Student: The target is a GNAT-family acetyltransferase from Corynebacterium. Its site mixes aromatic rings and a strand's open backbone with a positively charged helix. How does one minibinder suit all of these?

The target sequence is MRLSWDFMSHITLTPALPTDFPELKRRLQAAFAPAVIAEFGDSLTEPIPSDAELAESFTAPGAEVLHVVHEGKSVGGAVVSTDHDGSHGNLEFFFLDGVSQGSGVGFAAWQAIERRYSTVRVWETHTPYFEKRNIHFYVNKCGFHIVEFFHPGHPEPHESPETSQHEADGAGVPDYSFRFQKIITR

The starting binder is RRRVRVHVSPDSLATAPPPTDIAPAAAWYLALLLAPADSDDDLDDEALDEAFALFAALVGEMGVGGVEIEQDDDGSLDVDLYFDDDDQ

Here is the predicted structure of the unmutated complex.
Amino acid sequence: MRLSWDFMSHITLTPALPTDFPELKRRLQAAFAPAVIAEFGDSLTEPIPSDAELAESFTAPGAEVLHVVHEGKSVGGAVVSTDHDGSHGNLEFFFLDGVSQGSGVGFAAWQAIERRYSTVRVWETHTPYFEKRNIHFYVNKCGFHIVEFFHPGHPEPHESPETSQHEADGAGVPDYSFRFQKIITR
Amino acid sequence: RRRVRVHVSPDSLATAPPPTDIAPAAAWYLALLLAPADSDDDLDDEALDEAFALFAALVGEMGVGGVEIEQDDDGSLDVDLYFDDDDQ
């Protein structure tokens, strides 16, 4: 009965070294690119997420950059930030390389993240609208709930002053996204 | 600020047609977008795209300034639609 579960439980997390960051950023952007291209084509002037956004997140106070490791190999990554007392966690970014998607590795990686940050009582994450399978992953597999929808009339407050001048530049891309929460009961 | 609250039960998604009033319809399409599937293979990307497009269009058409969502343990949704003060 537990054989498939035991197979899937071989996911661990290891801190990424600063020398890993350029490769992790490229891998993260590559993991998002198919959905970005399917929604917007190849007309965008910069990747989503942008280099500036990733640089901010990787170096933010309280942030930890992690490899998702399966069978001794990095198969994805995550950026997690926690508040001062460790009771609130934000999953800033989470990706798997393409071959690992859809194999149960994502859920096992989320379980490893929950275990690593055992003091967290409230988790948050955000997903742009065009990553619709991620919506189902967070809600139906990971147990998150949608708590907010951002749209042009109600924009996400995370934008920096520099990026807030940024219209969906060039392409006219609408800025829709969802905010998710998971409450850890205990 | 003014708000409209719409409740959508999981049972209404299975048994009733979409509502005709704009605010209940927006909430209904959001609930349809979130409806669980038995596996990733059961997800229909075109249906998800259509549900989102209708939800987003209705939110924009109503002139809503904010949307908040509460999801209960039974899968039902309370959707709060916030309108800014009249800007005239």

Tutor: We can compare candidates, each made from the current lead. All structures and binding effects here are computed, not measured in a laboratory.

Student: What does Asp49Asn do in the binder's third helix?

Tutor: Predicted affinity rises sharply, and this becomes the current lead. Aspartate forms a salt bridge with target Lys132, whereas asparagine hydrogen-bonds to that lysine and rests against it. A neutral amide may be cheaper to shield from water. The gain comes even though binder Glu68 now lies near the similarly charged target Glu148.

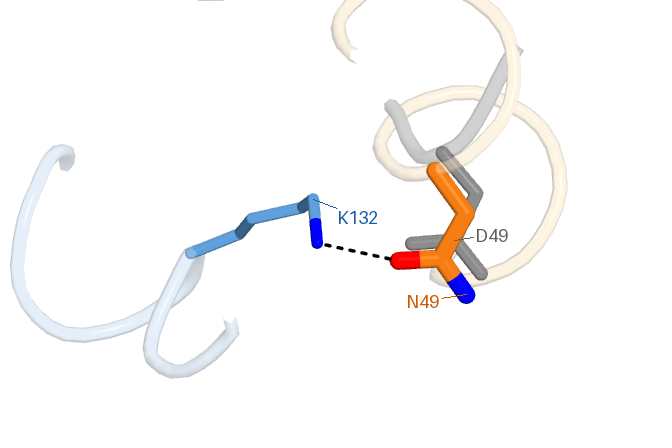
Asp49Asn beside target Lys132, with the old side chain gray, the new one orange and the target blue. Dashes in these pictures mark polar contacts in a single prediction; the text follows the consensus of the predictions, so the two can differ.

Student: What about Gly65Tyr, in the binder's second strand?

Tutor: Predicted affinity falls steeply. The backbone hydrogen bond here switches from target His151 to His154, which tyrosine also leans on. Binder Val64 picks up His151, but Val67 loses its backbone pairing with target Phe149, and binder Leu30 and Leu33 leave target Phe178. Fitting in a side chain seems to shift the binder.

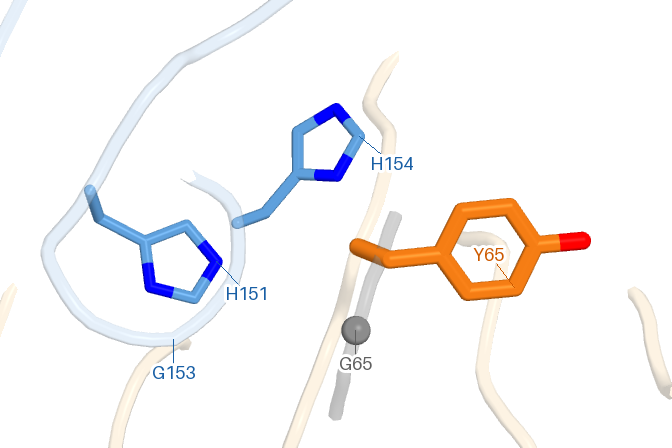
Gly65Tyr with target His151, Gly153 and His154.

Student: And the loop swaps Ser39Asp and Leu43Trp?

Tutor: Together they lower predicted affinity. Binder position 39 has no lasting contact either way. Tryptophan keeps leucine's contacts with target Arg133 and His136, but binder positions 40 and 43 both lose backbone hydrogen bonds to Arg133. The bulky ring may displace the loop, though neither swap is tested alone.

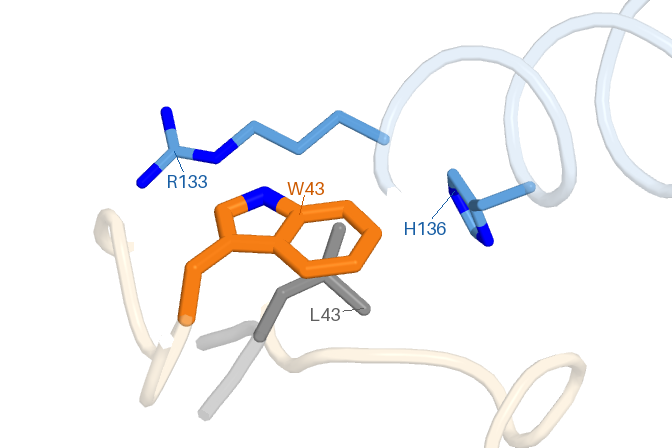
Leu43Trp with target Arg133 and His136.

Student: How does Leu43Phe with Asn49Asp fare?

Tutor: Modelled affinity falls. Phenylalanine also lies against target Arg133 and His136 without leucine's backbone hydrogen bond, while aspartate restores the salt bridge to target Lys132. The earlier comparison at position 49 suggests aspartate is costly, leaving phenylalanine's own effect uncertain.

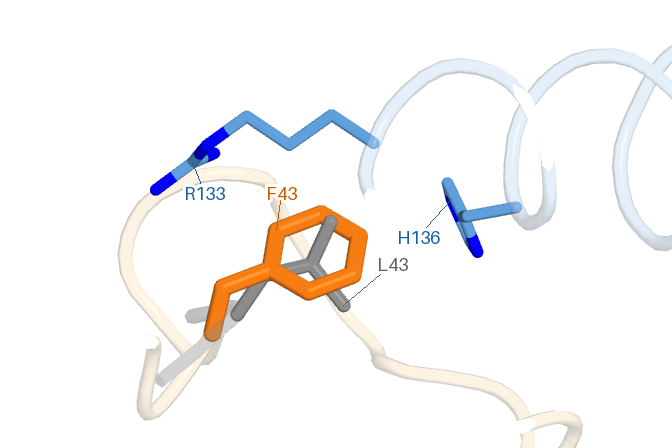
Leu43Phe beside target Arg133 and His136.

Student: What happens with Asn49Met and Glu68Asp?

Tutor: There is a large fall in predicted affinity. Methionine touches target Lys132 but lacks asparagine's hydrogen bond, and the shorter Asp68 only grazes target Ile146 and Val147. Binder Leu30, Phe52 and Gly65 also lose contacts with target Phe178, Lys132 and His151, respectively. Removing charge at position 49 may not suffice, but either swap could be responsible.

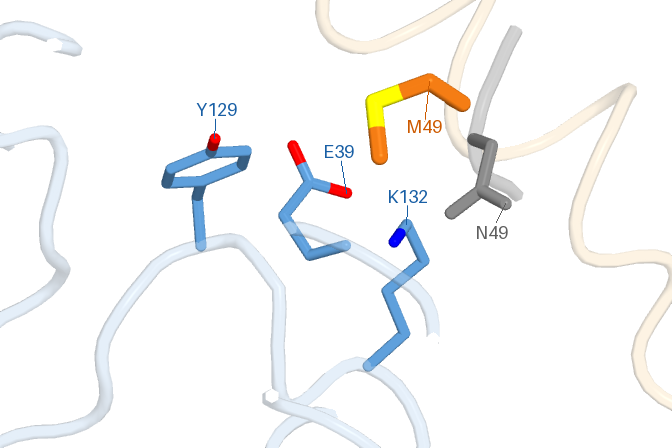
Asn49Met with target Glu39, Tyr129 and Lys132.

Student: And Leu43Gln with Phe55Leu?

Tutor: Predicted affinity falls heavily, and no reliable binding arrangement emerges. In the current lead, Leu43 rests on target Arg133 and His136, while Phe55, in the third helix, meets target Phe149 and Phe178. Both swaps remove nonpolar surface, a plausible cause, but there are no trustworthy new contacts to inspect.

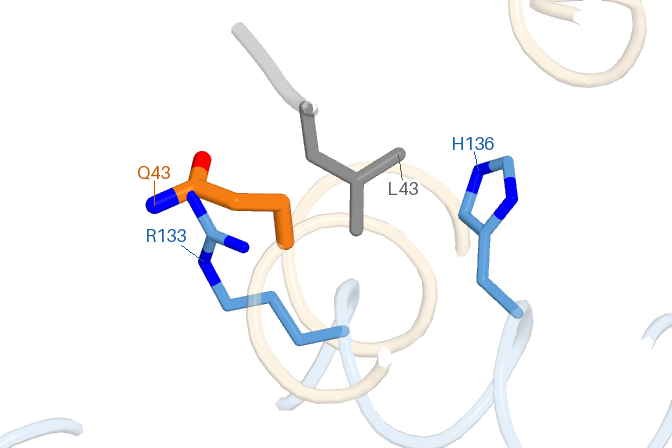
Leu43Gln overlaid on the current lead's pose, with target Arg133 and His136.

Student: What do Asp40Pro and Gly65Ser do?

Tutor: Predicted affinity falls. Proline keeps the loop's backbone bond to target Arg133. Serine trades glycine's bond to target His151 for contact with His154, and binder Leu30, Leu33 and Val67 suffer the same losses as with Gly65Tyr. That echo suggests even a small side chain at 65 is disruptive, though proline may contribute.

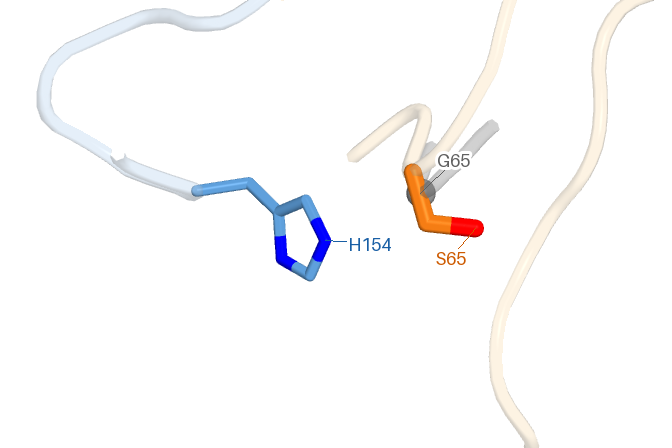
Gly65Ser beside target His154, with the old binder overlaid on the new pose.

Student: How about Ala35Asn with Phe55Leu?

Tutor: Predicted affinity falls sharply, leaving the binder's placement uncertain. Ala35, in a binder loop, only brushes target His136 and Asn140. Both candidates carrying Phe55Leu behave alike, which hints that its ring matters against the two target rings, although that swap is never isolated.

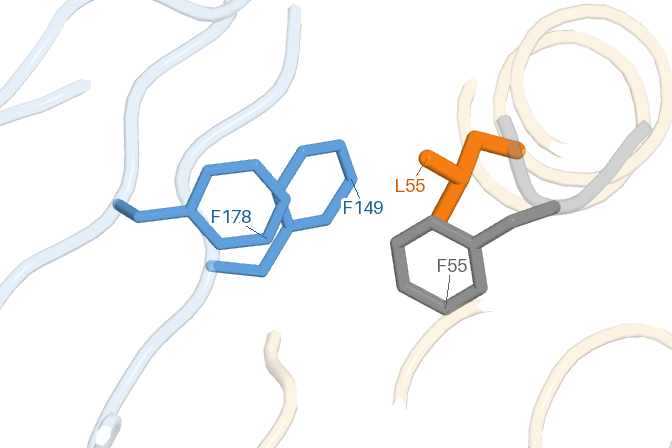
Phe55Leu overlaid on the current lead's pose, with target Phe149 and Phe178.

Student: And Ala35Phe with Val67Leu?

Tutor: The fall in predicted affinity is large. Phe35 finds no stable partner. Val67 lies against target Phe149 and pairs with its backbone, whereas leucine meets target Ile146 and pairs with Val147, suggesting the binder's strand has slipped. Binder Leu34 gains contacts, but Leu33 loses its hold on target His136 and Phe178.

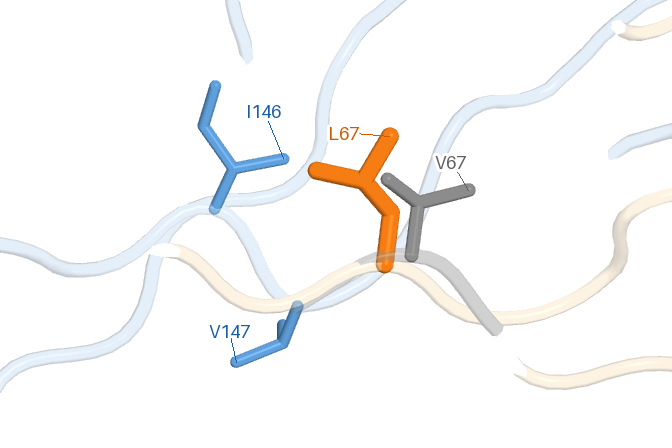
Val67Leu with target Ile146 and Val147, the old binder overlaid on the new pose.

Student: What comes of Gly65Gln and Val67Lys?

Tutor: Predicted affinity falls steeply, with no dependable model of the complex. The original residues make backbone bonds to target His151 and Phe149. Adding bulk at 65 and a charge beside the Phe149 ring could each unsettle that strand.

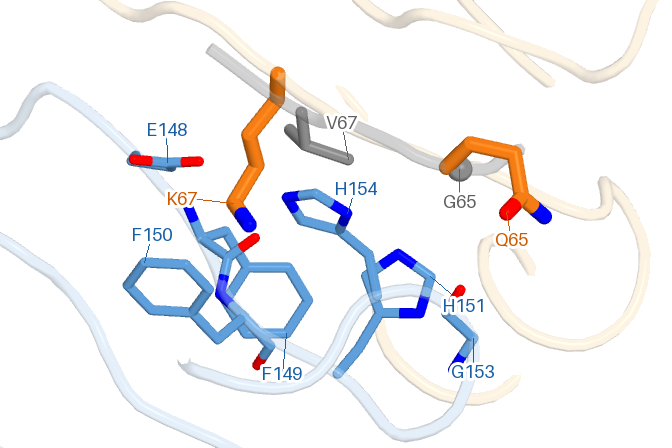
Val67Lys and Gly65Gln overlaid on the current lead's pose, with target Glu148, Phe149, His151 and His154.

Student: What about Asp40Ser alone?

Tutor: Predicted affinity falls. Aspartate makes a backbone hydrogen bond to target Arg133, which serine scarcely reaches. Since proline keeps that bond, it may depend more on loop shape than on charge.

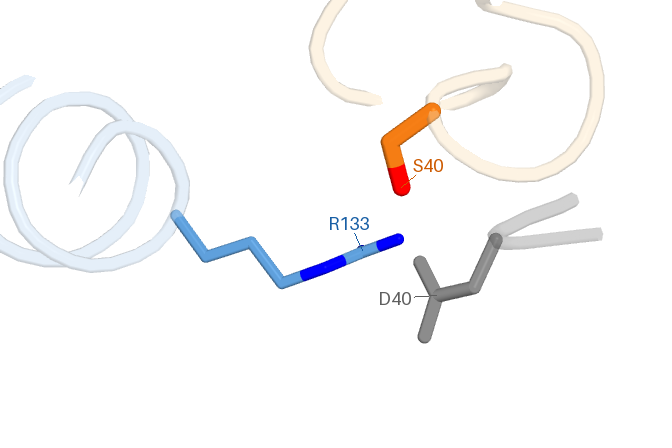
Asp40Ser beside target Arg133, with the old binder overlaid on the new pose.

Student: And Asp45Phe with Glu68Leu?

Tutor: Predicted affinity rises, and both swaps join Asn49 in the current lead. In the third helix, position 45 gives up a salt bridge with target Arg133 to lay a ring against Lys132 and Arg133, whose long stems offer nonpolar surface. Leu68 rests against target Glu148, removing a like-charge pairing. Either could explain the gain, which comes despite binder Leu43 losing its backbone bond.

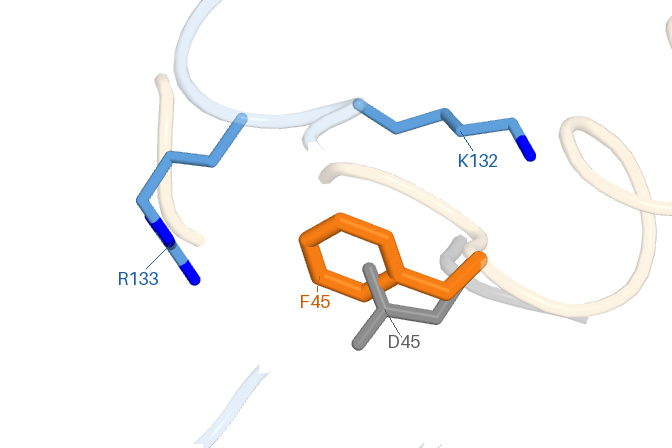
Asp45Phe with target Lys132 and Arg133.

Student: How do Leu30Tyr and Leu33His fare in the second helix?

Tutor: Computed affinity falls a long way, and the binder has no convincing placement. Both leucines touch target Phe178, and Leu33 also meets target Lys132 and His136. More polar rings probably fit this greasy patch poorly.

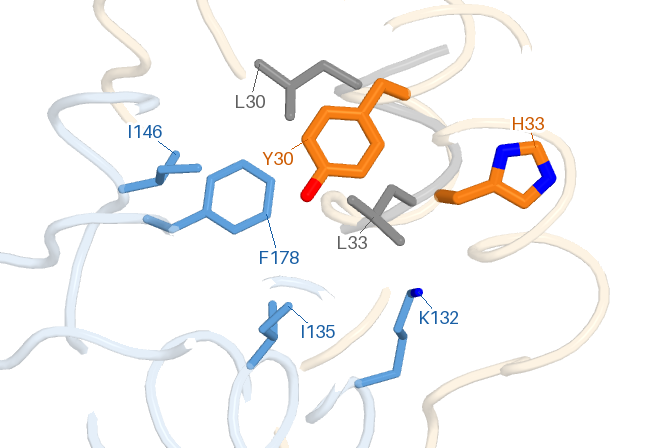
Leu33His and Leu30Tyr overlaid on the current lead's pose, with target Lys132, Ile135, Ile146 and Phe178.

Student: What about Ala35Ile and Ala56Ile?

Tutor: Predicted affinity falls sharply. Ile35 merely skims target Asn140. In the third helix, Ile56 keeps alanine's contact with target Tyr176 and adds Phe149, but binder Leu33 leaves target Phe178. The added bulk may prop the surfaces apart.

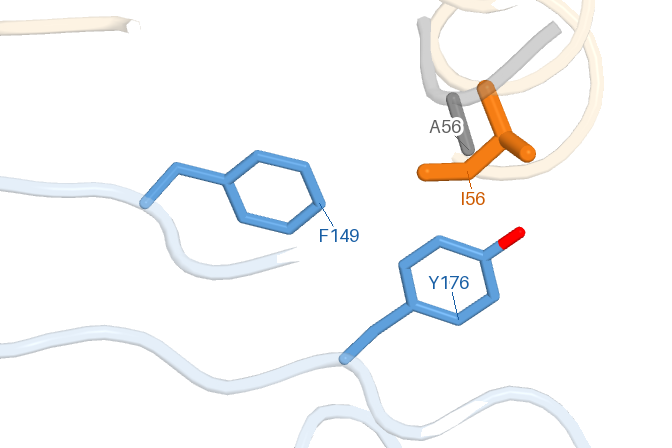
Ala56Ile with target Phe149 and Tyr176.

Student: And Ala56Val with Leu68Arg?

Tutor: That brings a large fall in predicted affinity. Valine still touches target Tyr176, but arginine leaves target Glu148 and sits near target Arg179, where repulsion is plausible. Binder Leu30 and Gln71 also stop resting on target Phe178 and Ile146, respectively. The two swaps' effects cannot be separated.

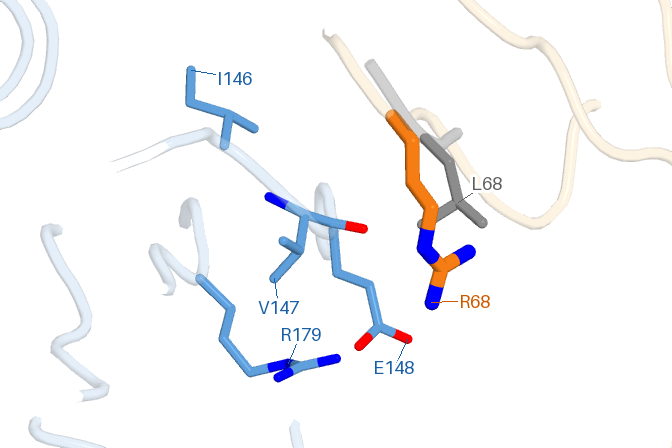
Leu68Arg with target Ile146, Val147, Glu148 and Arg179, the old binder overlaid on the new pose.

Student: Which candidate ranks highest overall?

Tutor: The one carrying Asp45Phe, Asp49Asn and Glu68Leu, whose predicted affinity is far above the start's.

Its sequence is RRRVRVHVSPDSLATAPPPTDIAPAAAWYLALLLAPADSDDDLDFEALNEAFALFAALVGEMGVGGVLIEQDDDGSLDVDLYFDDDDQ

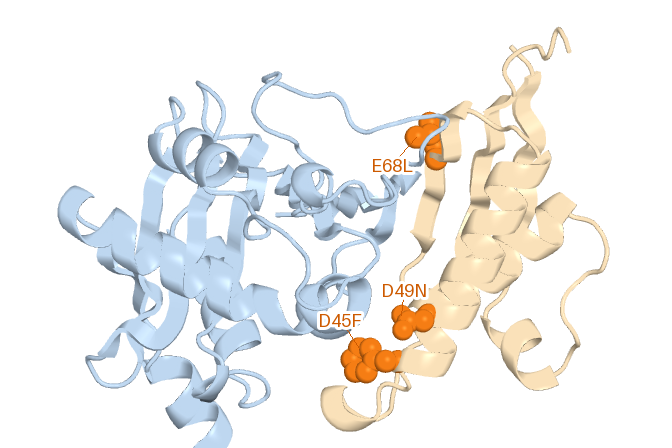
The final complex, with the target pale blue, the binder pale orange, and Asp45Phe, Asp49Asn and Glu68Leu as orange spheres.

Student: So what does this target want from a binder?

Tutor: The predictions favor nonpolar cover for the target's aromatic patch around Phe149, Tyr176 and Phe178, supplied by binder Leu30, Leu33, Phe52, Phe55 and a small Ala56. Along the target strand, they favor binder Gly65, backbone pairing through Val67 and Ile69, and an uncharged Leu68. Against the target's charged helix, they favor binder Asn49 and Phe45 over salt-bridging aspartates, with Asp40 and Leu43 kept in the loop.

They disfavor side chains at 65, extra bulk at 35 or 56, polar groups on the aromatic patch and nearby like charges. Only positions 40, 49 and 65 are tested singly, so the other preferences are more tentative.